The target is the probable chemoreceptor glutamine deamidase CheD from a Planctomycetota bacterium: MAGLDFAKEGQLLETLLGSCVGIVLWDRARKHGALAHIMLSDSAGRSGSVGKYADTAIPAMIQQLRSWGSLPSDLVSKIAGGATMFGSRTANDVGEKNIQAVRAHLKRFGVRIVAEHIGGTQGRVIRFNPADGSVQVTIARNVVAVL

The starting design is a 94-residue minibinder: PTHAEEFLAGFRRYMREYSPAEVLFHLFEAFPVDTRPFFPDVPEDDPNGLLARIEALPEPQQRALTALVAGMIDARLRALDEEEAAEAEGEDGQ

A model of the two together, with the target as the first chain:
């Protein structure tokens, strides 16, 4: 799935983030979850996959996880990304808007953000493991954090 | 420093720290570069598919494409720098 993936225990989800934002939703009791790689905060009627926009990706994640038995109150979130890449002022500068939109939508659906690894100037790979909820953050092949 | 100068300094740093595939992926993500001429079979909003296709290239091709894309970005940023310089000079000069 372009930018939106789901996993149960025994599967791993991974994505490479620069200035875009990765959203993890995790159900600890059921050991499943989802990962979205969003590029923009608001679809505003634009075409594109559901996973591209915060306002469409988050409801879609919650809807799918509900079909697997998760209520929003069963979920927590971890988010990452939003770097200023290559030192350029003209690199994607919408990351703050995306982060604000993600916070607002998750709050509206009653899903708490429990960990973040955002901003800075470096791209990162995140790897989400539904078995324990860990989100491993790798920068330049070195693990720098586990969320 | 100009936009192009900032970009080239950052690009050189990234080339020392990251693989060519990672740098190329981040160039496509950070700048609005059309990926279709390079990877016509990858949907524009499929970042994992894009990375997989880049990683499938032999490393010399990864390096060559990274340099090509960086050059396109540099040219675009130089054009932006010229536009901003013209605006900063005001207008109705004399």
């Amino acid at each position: 799935m372009a930018g939106l993936d789901f996993a149960k225990e025994g599967q791993l989800l991974e994505t490479l983030l620069g200035s875009c934002v990765g959203i993890v939703l995790w159900d600890r009791a059921r050991k499943h979850g989802a990962l979205a790689h969003i590029m923009l905060s608001d679809s505003a009627g634009r075409s594109g996959s559901v996973g591209k926009y915060a306002d469409t990706a988050i409801p879609a994640m919650i809807q799918q996880l509900r079909s697997w038995g998760s209520l929003p109150s069963d979920l927590v979130s971890k988010i990452a990304g939003g770097a200023t890449m290559f030192g350029s002022r003209t690199a994607n500068d919408v990351g703050e808007k995306n982060i604000q939109a993600v916070r607002a939508h998750l709050k509206r659906f009653g899903v708490r953000i429990v960990a973040e690894h955002i901003g800075g100037t470096q791209g990162r790979v995140i790897r989400f493991n539904p078995a324990d909820g860990s989100v491993q953050v790798t920068i330049a092949r070195n693990v720098v954090a586990v969320l | 420093p100009t936009h192009a100068e900032e970009f080239l300094a950052g690009f050189r740093r990234y080339m020392r720290e990251y693989s060519p595939a990672e740098v190329l992926f981040h160039l496509f993500e950070a700048f609005p570069v059309d990926t279709r001429p390079f990877f016509p079979d990858v949907p524009e909003d499929d970042p994992n598919g894009l990375l997989a296709r880049i990683e499938a290239l032999p490393e010399p091709q990864q390096r060559a494409l990274t340099a090509l894309v960086a050059g396109m970005i540099d040219a675009r940023l130089r054009a932006l720098d010229e536009e901003e310089a013209a605006e900063a000079e005001g207008e109705d000069g004399q």

The site is made of loops and strands. In the starting model, the binder's first two helices gather around the target's Met85 and Phe86, with the first also reaching Arg89 and the backbone of Thr121. The second runs past the target's Leu16, Gly18, Cys20 and His37, while the following loop and third helix meet a patch that includes Ala2, Thr15, Ser49 and Lys52.

Nothing here has been tested at the bench: all structures and effects on binding are computed. Each variant is compared with the working design, meaning the best one so far, and every edit is to the binder.

## Variant 1: Leucine 51

Problem: Leu51, in the binder's third helix, rests against the target's Leu16. What is the predicted binding outcome of p.Leu51Tyr?

Solution: A reduction. The tyrosine lies against the target's Met39 instead of Leu16, and the binder's Glu29 loses its hydrogen bond to the target's His37. The larger ring probably does not fit where leucine sat and unsettles its neighbours. Leu51 stays.

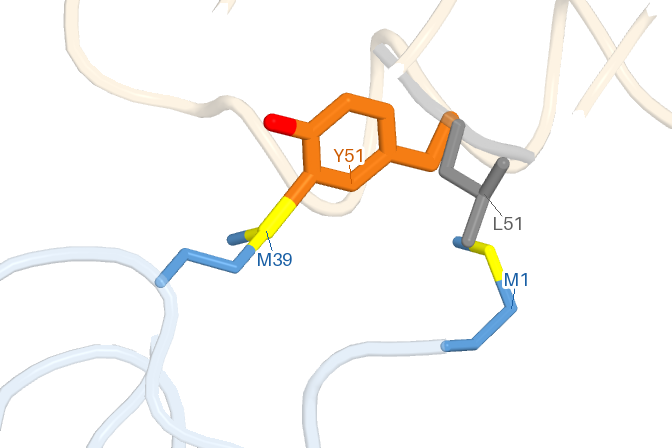
The p.Leu51Tyr edit near target Met1 and Met39, with the old binder laid onto the new pose; the old side chain is gray, the new one orange and the target's residues blue. In every panel, a dashed line is a polar contact in that particular model; the description keeps to bonds found in a majority of the models.

## Variant 2: Tyrosine 14

Problem: Tyr14, in the first helix, lies against the target's Met85 and Phe86 and hydrogen-bonds to the backbone of Thr121. Does p.Tyr14Lys improve predicted binding?

Solution: No, it makes it far worse. The model cannot place this variant with confidence, so there are no new contacts to read. Tyrosine offers both a ring for nonpolar packing and a hydroxyl for hydrogen bonding, and a flexible, charged lysine is likely a poor substitute. Tyr14 is kept.

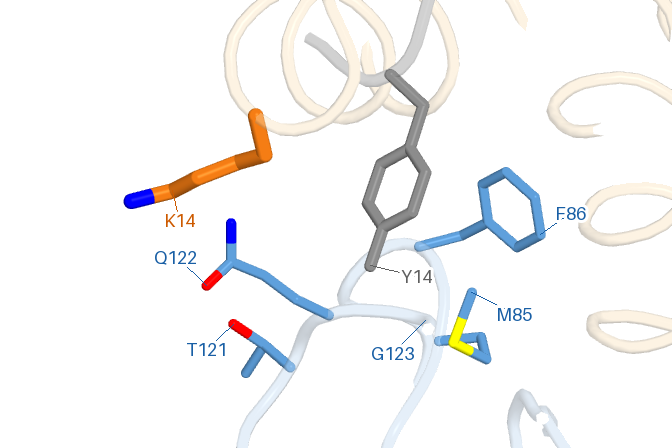
The p.Tyr14Lys variant laid onto the earlier design's pose, near target Met85, Phe86, Thr121 and Gly123.

## Variant 3: Alanine 30

Problem: Ala30, in the second helix, tucks against the target's Met85 and Phe86. How would you sum up the modelled consequence of p.Ala30Gln?

Solution: Binding is predicted to be essentially unaltered. Glutamine keeps the Phe86 contact but gives up Met85. Elsewhere, the binder's Pro1 and Glu6 gain contacts along the target's Gly87 to Arg89, while its Phe31 leaves Ser88. These changes may simply cancel, and the working design keeps alanine.

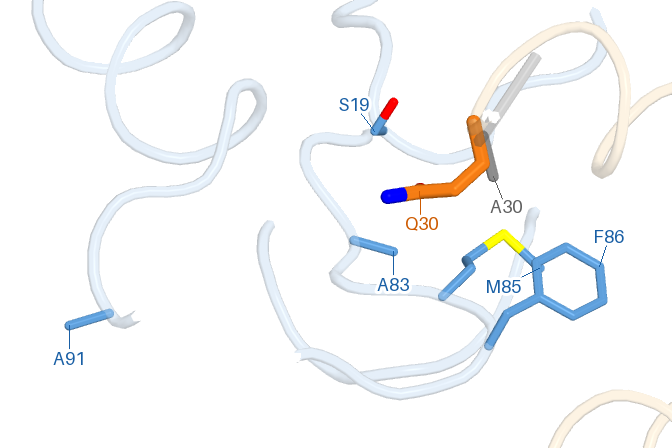
The p.Ala30Gln edit beside target Ser19, Met85, Phe86 and Ala91.

## Variant 4: Glutamate 6

Problem: Glu6, in the first helix, forms a salt bridge with the target's Arg89. Is any binding penalty expected from p.Glu6Phe?

Solution: Yes, the model predicts a penalty, and it finds no reliable arrangement for the complex. The lost charge pair is one possible cause, and a bulky ring crowding the target's loop is another. This variant alone cannot separate them. The edit is dropped.

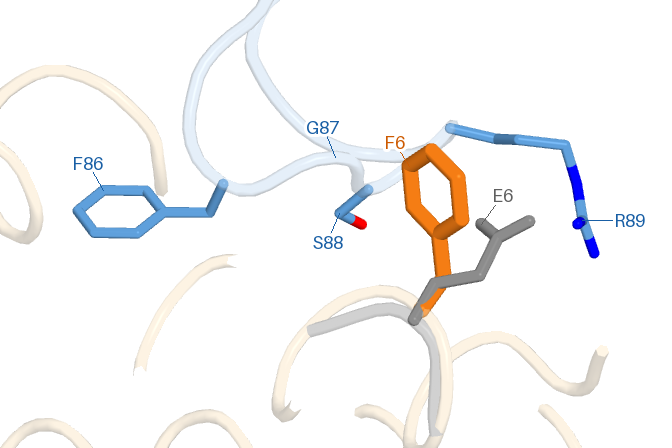
The p.Glu6Phe variant laid onto the earlier design's pose, beside target Phe86, Gly87, Ser88 and Arg89.

## Variant 5: Valine 23

Problem: Val23, in the second helix, touches the target's Phe86. What happens to predicted binding with p.Val23Pro?

Solution: It falls, and how the variant would sit on the target is uncertain. Proline lacks the backbone NH used in helical hydrogen bonds, so it may distort a helix that supplies much of the interface. Valine remains.

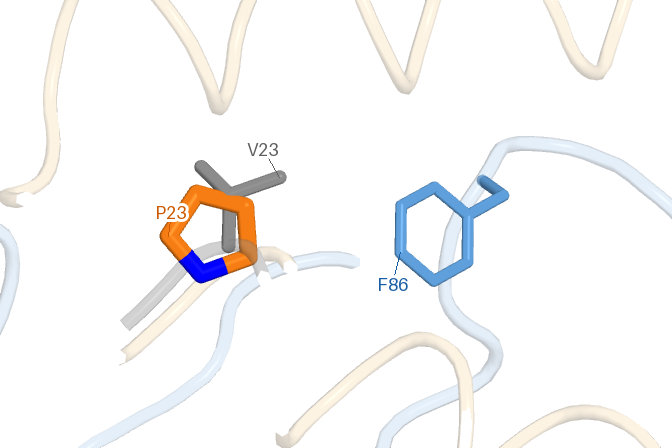
The p.Val23Pro edit next to target Phe86.

## Variant 6: Histidine 26

Problem: His26, also in the second helix, sits against the target's Leu16, Met85 and Phe86. Does p.His26Phe improve binding in the model?

Solution: Yes, by a large margin. Phenylalanine keeps those partners and also reaches the target's Gly18 and Gly123. Nearby, the binder's Arg13 gains a hydrogen bond to Thr121 and its Tyr18 settles against Gly123, although its Asp45 and Asp46 lose some contact with the target.

This pocket is largely nonpolar. A slightly larger, hydrophobic ring probably fills it better, without burying histidine's polar nitrogens. The working design now carries p.His26Phe.

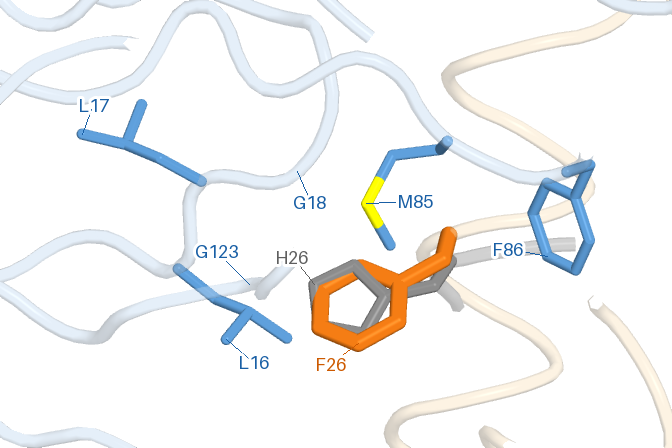
The p.His26Phe edit among target Leu16, Gly18, Met85, Phe86 and Gly123.

## Variant 7: Glutamate 6

Problem: In the new working design, Glu6 leans on the target's Gly87 and no longer pairs with Arg89. What is the computed consequence of p.Glu6Ala?

Solution: Predicted binding is about the same. Alanine only grazes the target's Phe86 and Gly87, and the binder's Tyr14 picks up a hydrogen bond to the Phe86 backbone. The charge seems dispensable here. That hints that bulk was the trouble with phenylalanine at this position, though it was tried in a different background. Glu6 stays.

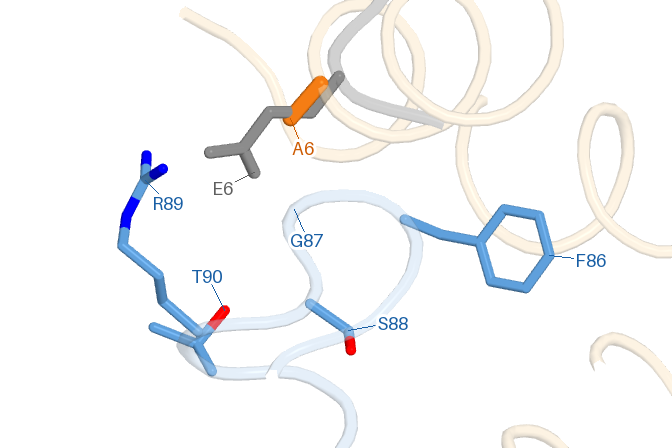
The p.Glu6Ala edit alongside target Phe86, Gly87, Ser88 and Arg89.

## Variant 8: Glutamate 29

Problem: Glu29, in the second helix, hydrogen-bonds to the target's His37 and to the backbone of Gly18, Ser19 and Cys20, and also touches Met1. Any predicted binding penalty from p.Glu29Val?

Solution: Yes, a large one. Valine merely brushes the target's Ser19, Cys20 and Asn92, and the binder's Phe25 and Pro47 lose their hold on Met1. New hydrogen bonds from the binder's Asp45 and Asn48 do not make up for it. A carboxylate is well suited to accepting hydrogen bonds from a loop's backbone NH groups, and valine has neither that chemistry nor the reach. Glu29 is retained.

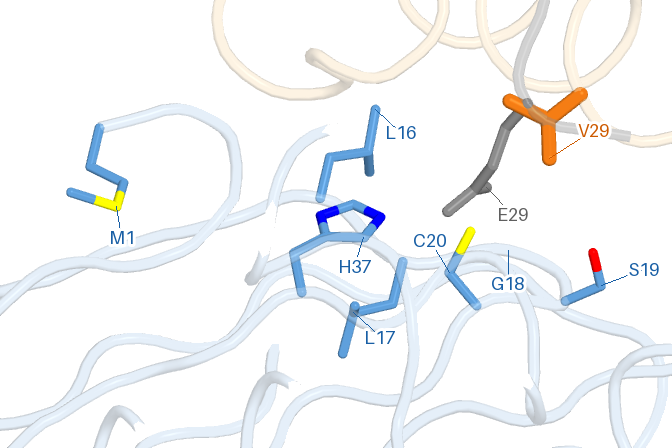
The p.Glu29Val edit facing target Met1, Gly18, Ser19, Cys20 and His37.

## Variant 9: Phenylalanine 26

Problem: Phe26 lies among the target's Leu16, Gly18, Met85, Phe86 and Gly123. What binding outcome is expected from p.Phe26Leu?

Solution: A reduction in predicted binding. Leucine still meets Leu16, Met85 and Phe86 but reaches neither glycine. Some neighbours gain packing, yet the binder's Arg13 and Glu29 lose hydrogen bonds to Thr121 and the Cys20 backbone, respectively. Being hydrophobic is apparently not enough, and the ring's length and flat shape seem to matter too. Phe26 stays.

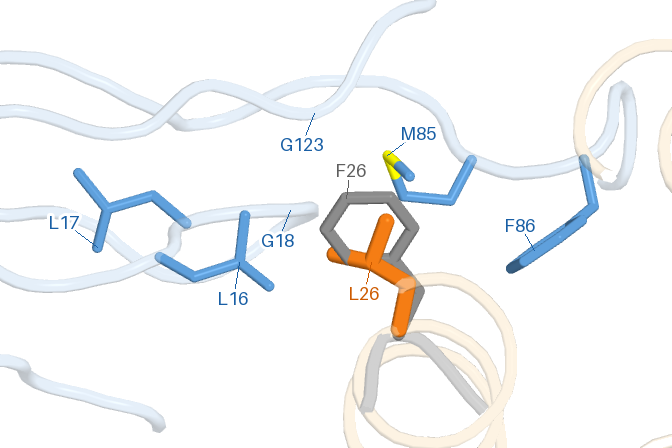
The p.Phe26Leu edit among target Leu16, Gly18, Met85, Phe86 and Gly123.

## Variant 10: Glycine 10

Problem: Gly10, in the first helix, makes only glancing contact with the target's Phe86. Does p.Gly10Trp improve modelled binding?

Solution: No, it makes it much worse. Tryptophan does press against the target's Met85 and Phe86, and it hydrogen-bonds to the Met85 backbone. However, the binder's Tyr14 comes off Phe86, its Arg13 loses Thr121 and its Tyr18 stops packing against Gly123.

The big ring likely wedges into space that the helix needs for a close approach. A residue can gain contacts of its own while disrupting more useful ones around it. Glycine is kept.

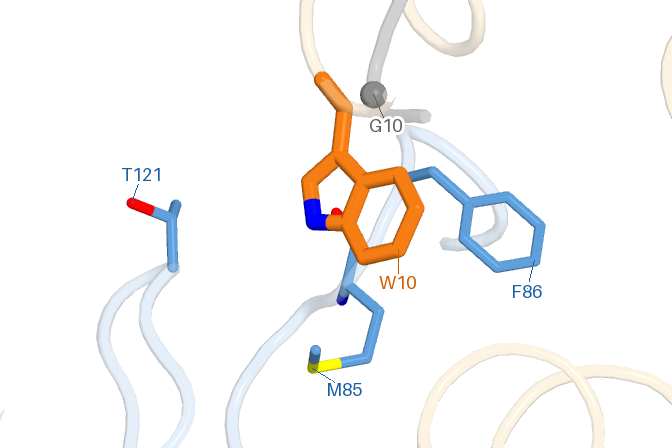
The p.Gly10Trp edit beside target Met85, Phe86 and Thr121.

## Variant 11: Proline 32

Problem: Pro32, in the loop after the second helix, has no consistent contact with the target. How would you summarise the predicted effect of p.Pro32Asp?

Solution: Enhanced binding, according to the model. Aspartate forms a salt bridge with the target's Lys52 and rests against Met39. The gain probably comes from placing a negative charge within reach of a positive one, at no apparent cost to other contacts. The working design becomes p.His26Phe + p.Pro32Asp.

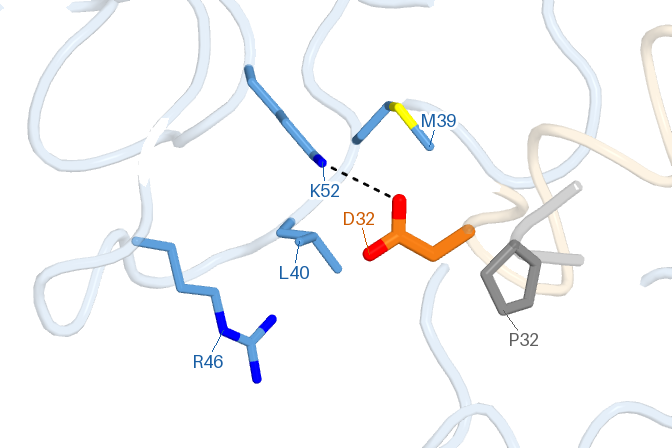
The p.Pro32Asp edit near target Met39, Leu40, Arg46 and Lys52.

## Variant 12: Aspartate 46

Problem: Asp46, in the loop before the third helix, just skims the target's Ala2. Does the model see any binding penalty from p.Asp46Asn?

Solution: None, and no bonus either. Asparagine skims Ala2 in the same way. With a similar shape and no charged target partner to lose, the swap presumably has little to act on. It is not carried forward.

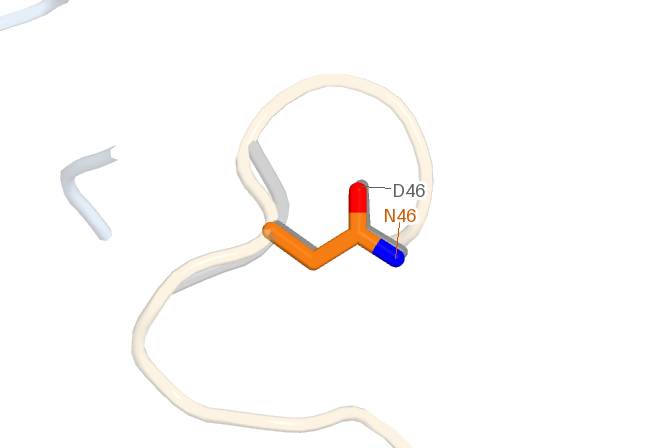
The p.Asp46Asn edit, with no target residue close enough to be drawn.

## Variant 13: Phenylalanine 26

Problem: Phe26 still spans the pocket formed by the target's Leu16, Gly18, Met85, Phe86 and Gly123. What is the computed binding outcome of p.Phe26Ile?

Solution: A large reduction. Isoleucine holds only Met85 and Phe86, missing even the Leu16 contact that leucine kept. The binder's Arg13, Tyr18 and Glu29 each lose a contact too. Isoleucine branches close to the backbone, which probably leaves more of the pocket unfilled. Phenylalanine remains.

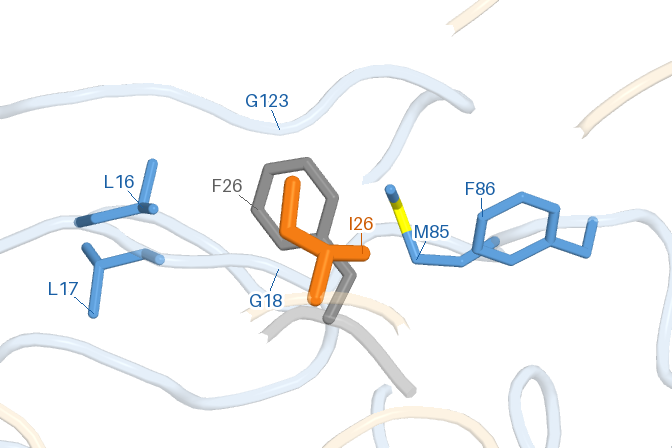
The p.Phe26Ile edit among target Leu16, Gly18, Met85, Phe86 and Gly123.

## Variant 14: Glutamate 44

Problem: Glu44, in the loop before the third helix, makes a backbone-to-backbone hydrogen bond with the target's Met1. Is p.Glu44Asp predicted to improve binding?

Solution: No, it is roughly neutral. The same bond persists, as might be expected when it does not involve the side chain. The binder's Pro1 and Ala30 add backbone hydrogen bonds to Arg89 and Asn92, with no clear benefit. Glu44 stays.

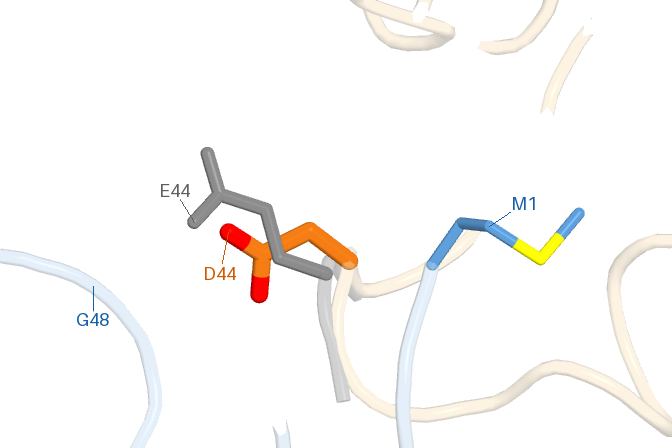
The p.Glu44Asp edit near target Met1 and Gly48.

## Variant 15: Leucine 77

Problem: Leu77, in the fourth helix, makes no lasting contact with the target. What does p.Leu77Asp mean for predicted binding?

Solution: It is more or less unaltered. Aspartate hydrogen-bonds to the target's Thr90, and the binder's Glu6 gains contacts with Ser88 and Arg89. Polar bonds at the edge of an interface compete with water, which may explain why these add so little. Leucine is kept.

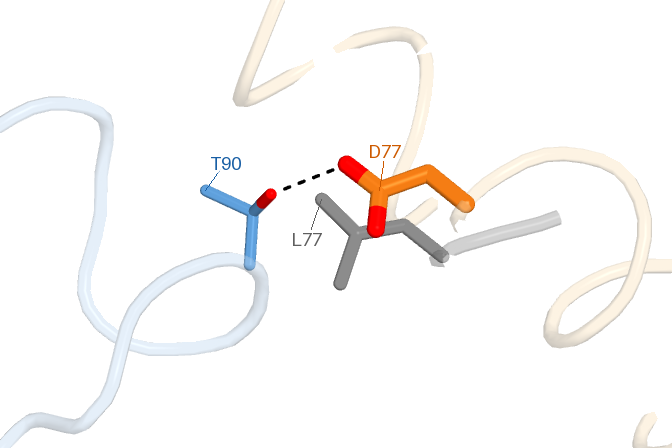
The p.Leu77Asp edit next to target Thr90.

## Variant 16: Histidine 3

Problem: His3, near the start of the first helix, lies against the target's Arg89. Is there a modelled binding penalty from p.His3Glu?

Solution: No penalty is predicted, but no real gain either. Glutamate forms a salt bridge with Arg89 and a hydrogen bond to Ser88, while the binder's Arg13 loses its bond to Thr121. That loss may offset the gain, or the new pair may be too exposed to count for much. His3 stays.

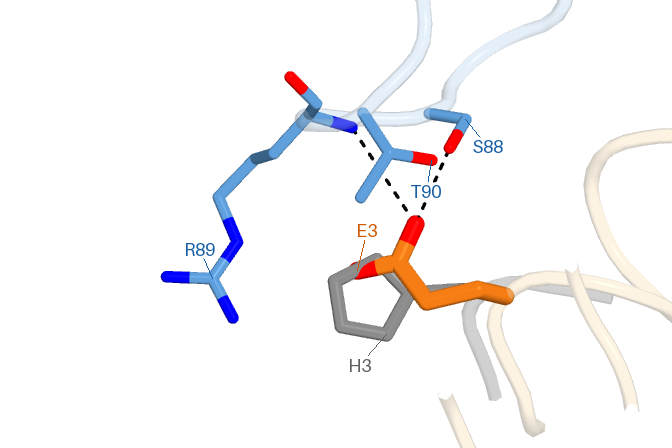
The p.His3Glu edit beside target Ser88, Arg89 and Thr90.

## What this target wants

The best design overall is p.His26Phe + p.Pro32Asp. It is predicted to bind far better than the starting design, and its interface is modelled with confidence.

Its sequence is: PTHAEEFLAGFRRYMREYSPAEVLFFLFEAFDVDTRPFFPDVPEDDPNGLLARIEALPEPQQRALTALVAGMIDARLRALDEEEAAEAEGEDGQ

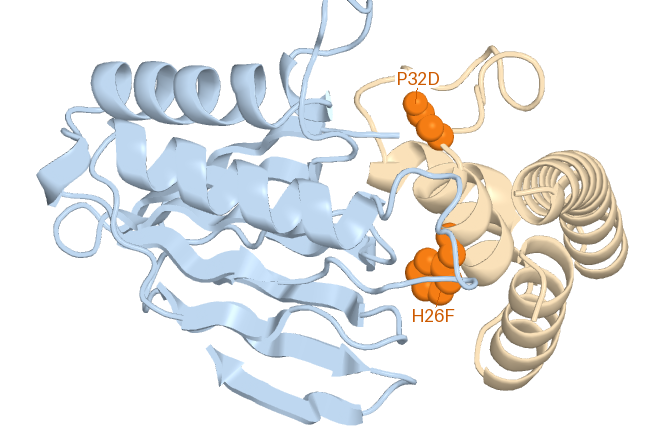
The whole final complex, with the target pale blue, the binder pale orange and the side chains changed by p.His26Phe + p.Pro32Asp as orange spheres.

The predictions favor a snug, aromatic core around the target's Met85 and Phe86. Binder position 26 does best with phenylalanine, which reaches across to Leu16, Gly18 and Gly123; histidine, leucine and isoleucine all fall short. Position 14 favors tyrosine, with its combination of packing and hydrogen bonding, over lysine. The binder's Phe7, Phe11, Leu27 and Phe31 also surround the target's Phe86, though none was varied.

Beside that core, the models favor well-placed acids: glutamate at binder position 29 for the target's His37 and the backbone around Gly18 and Ser19, and aspartate at 32 for Lys52. Extra polar contacts toward the target's Ser88, Arg89 and Thr90 bring no clear predicted gain, nor do conservative swaps at binder positions 44 and 46.

The predictions argue against bulky rings at binder positions 6, 10 and 51, proline at 23, and any edit that gains a local contact by displacing the residues that already fit the core.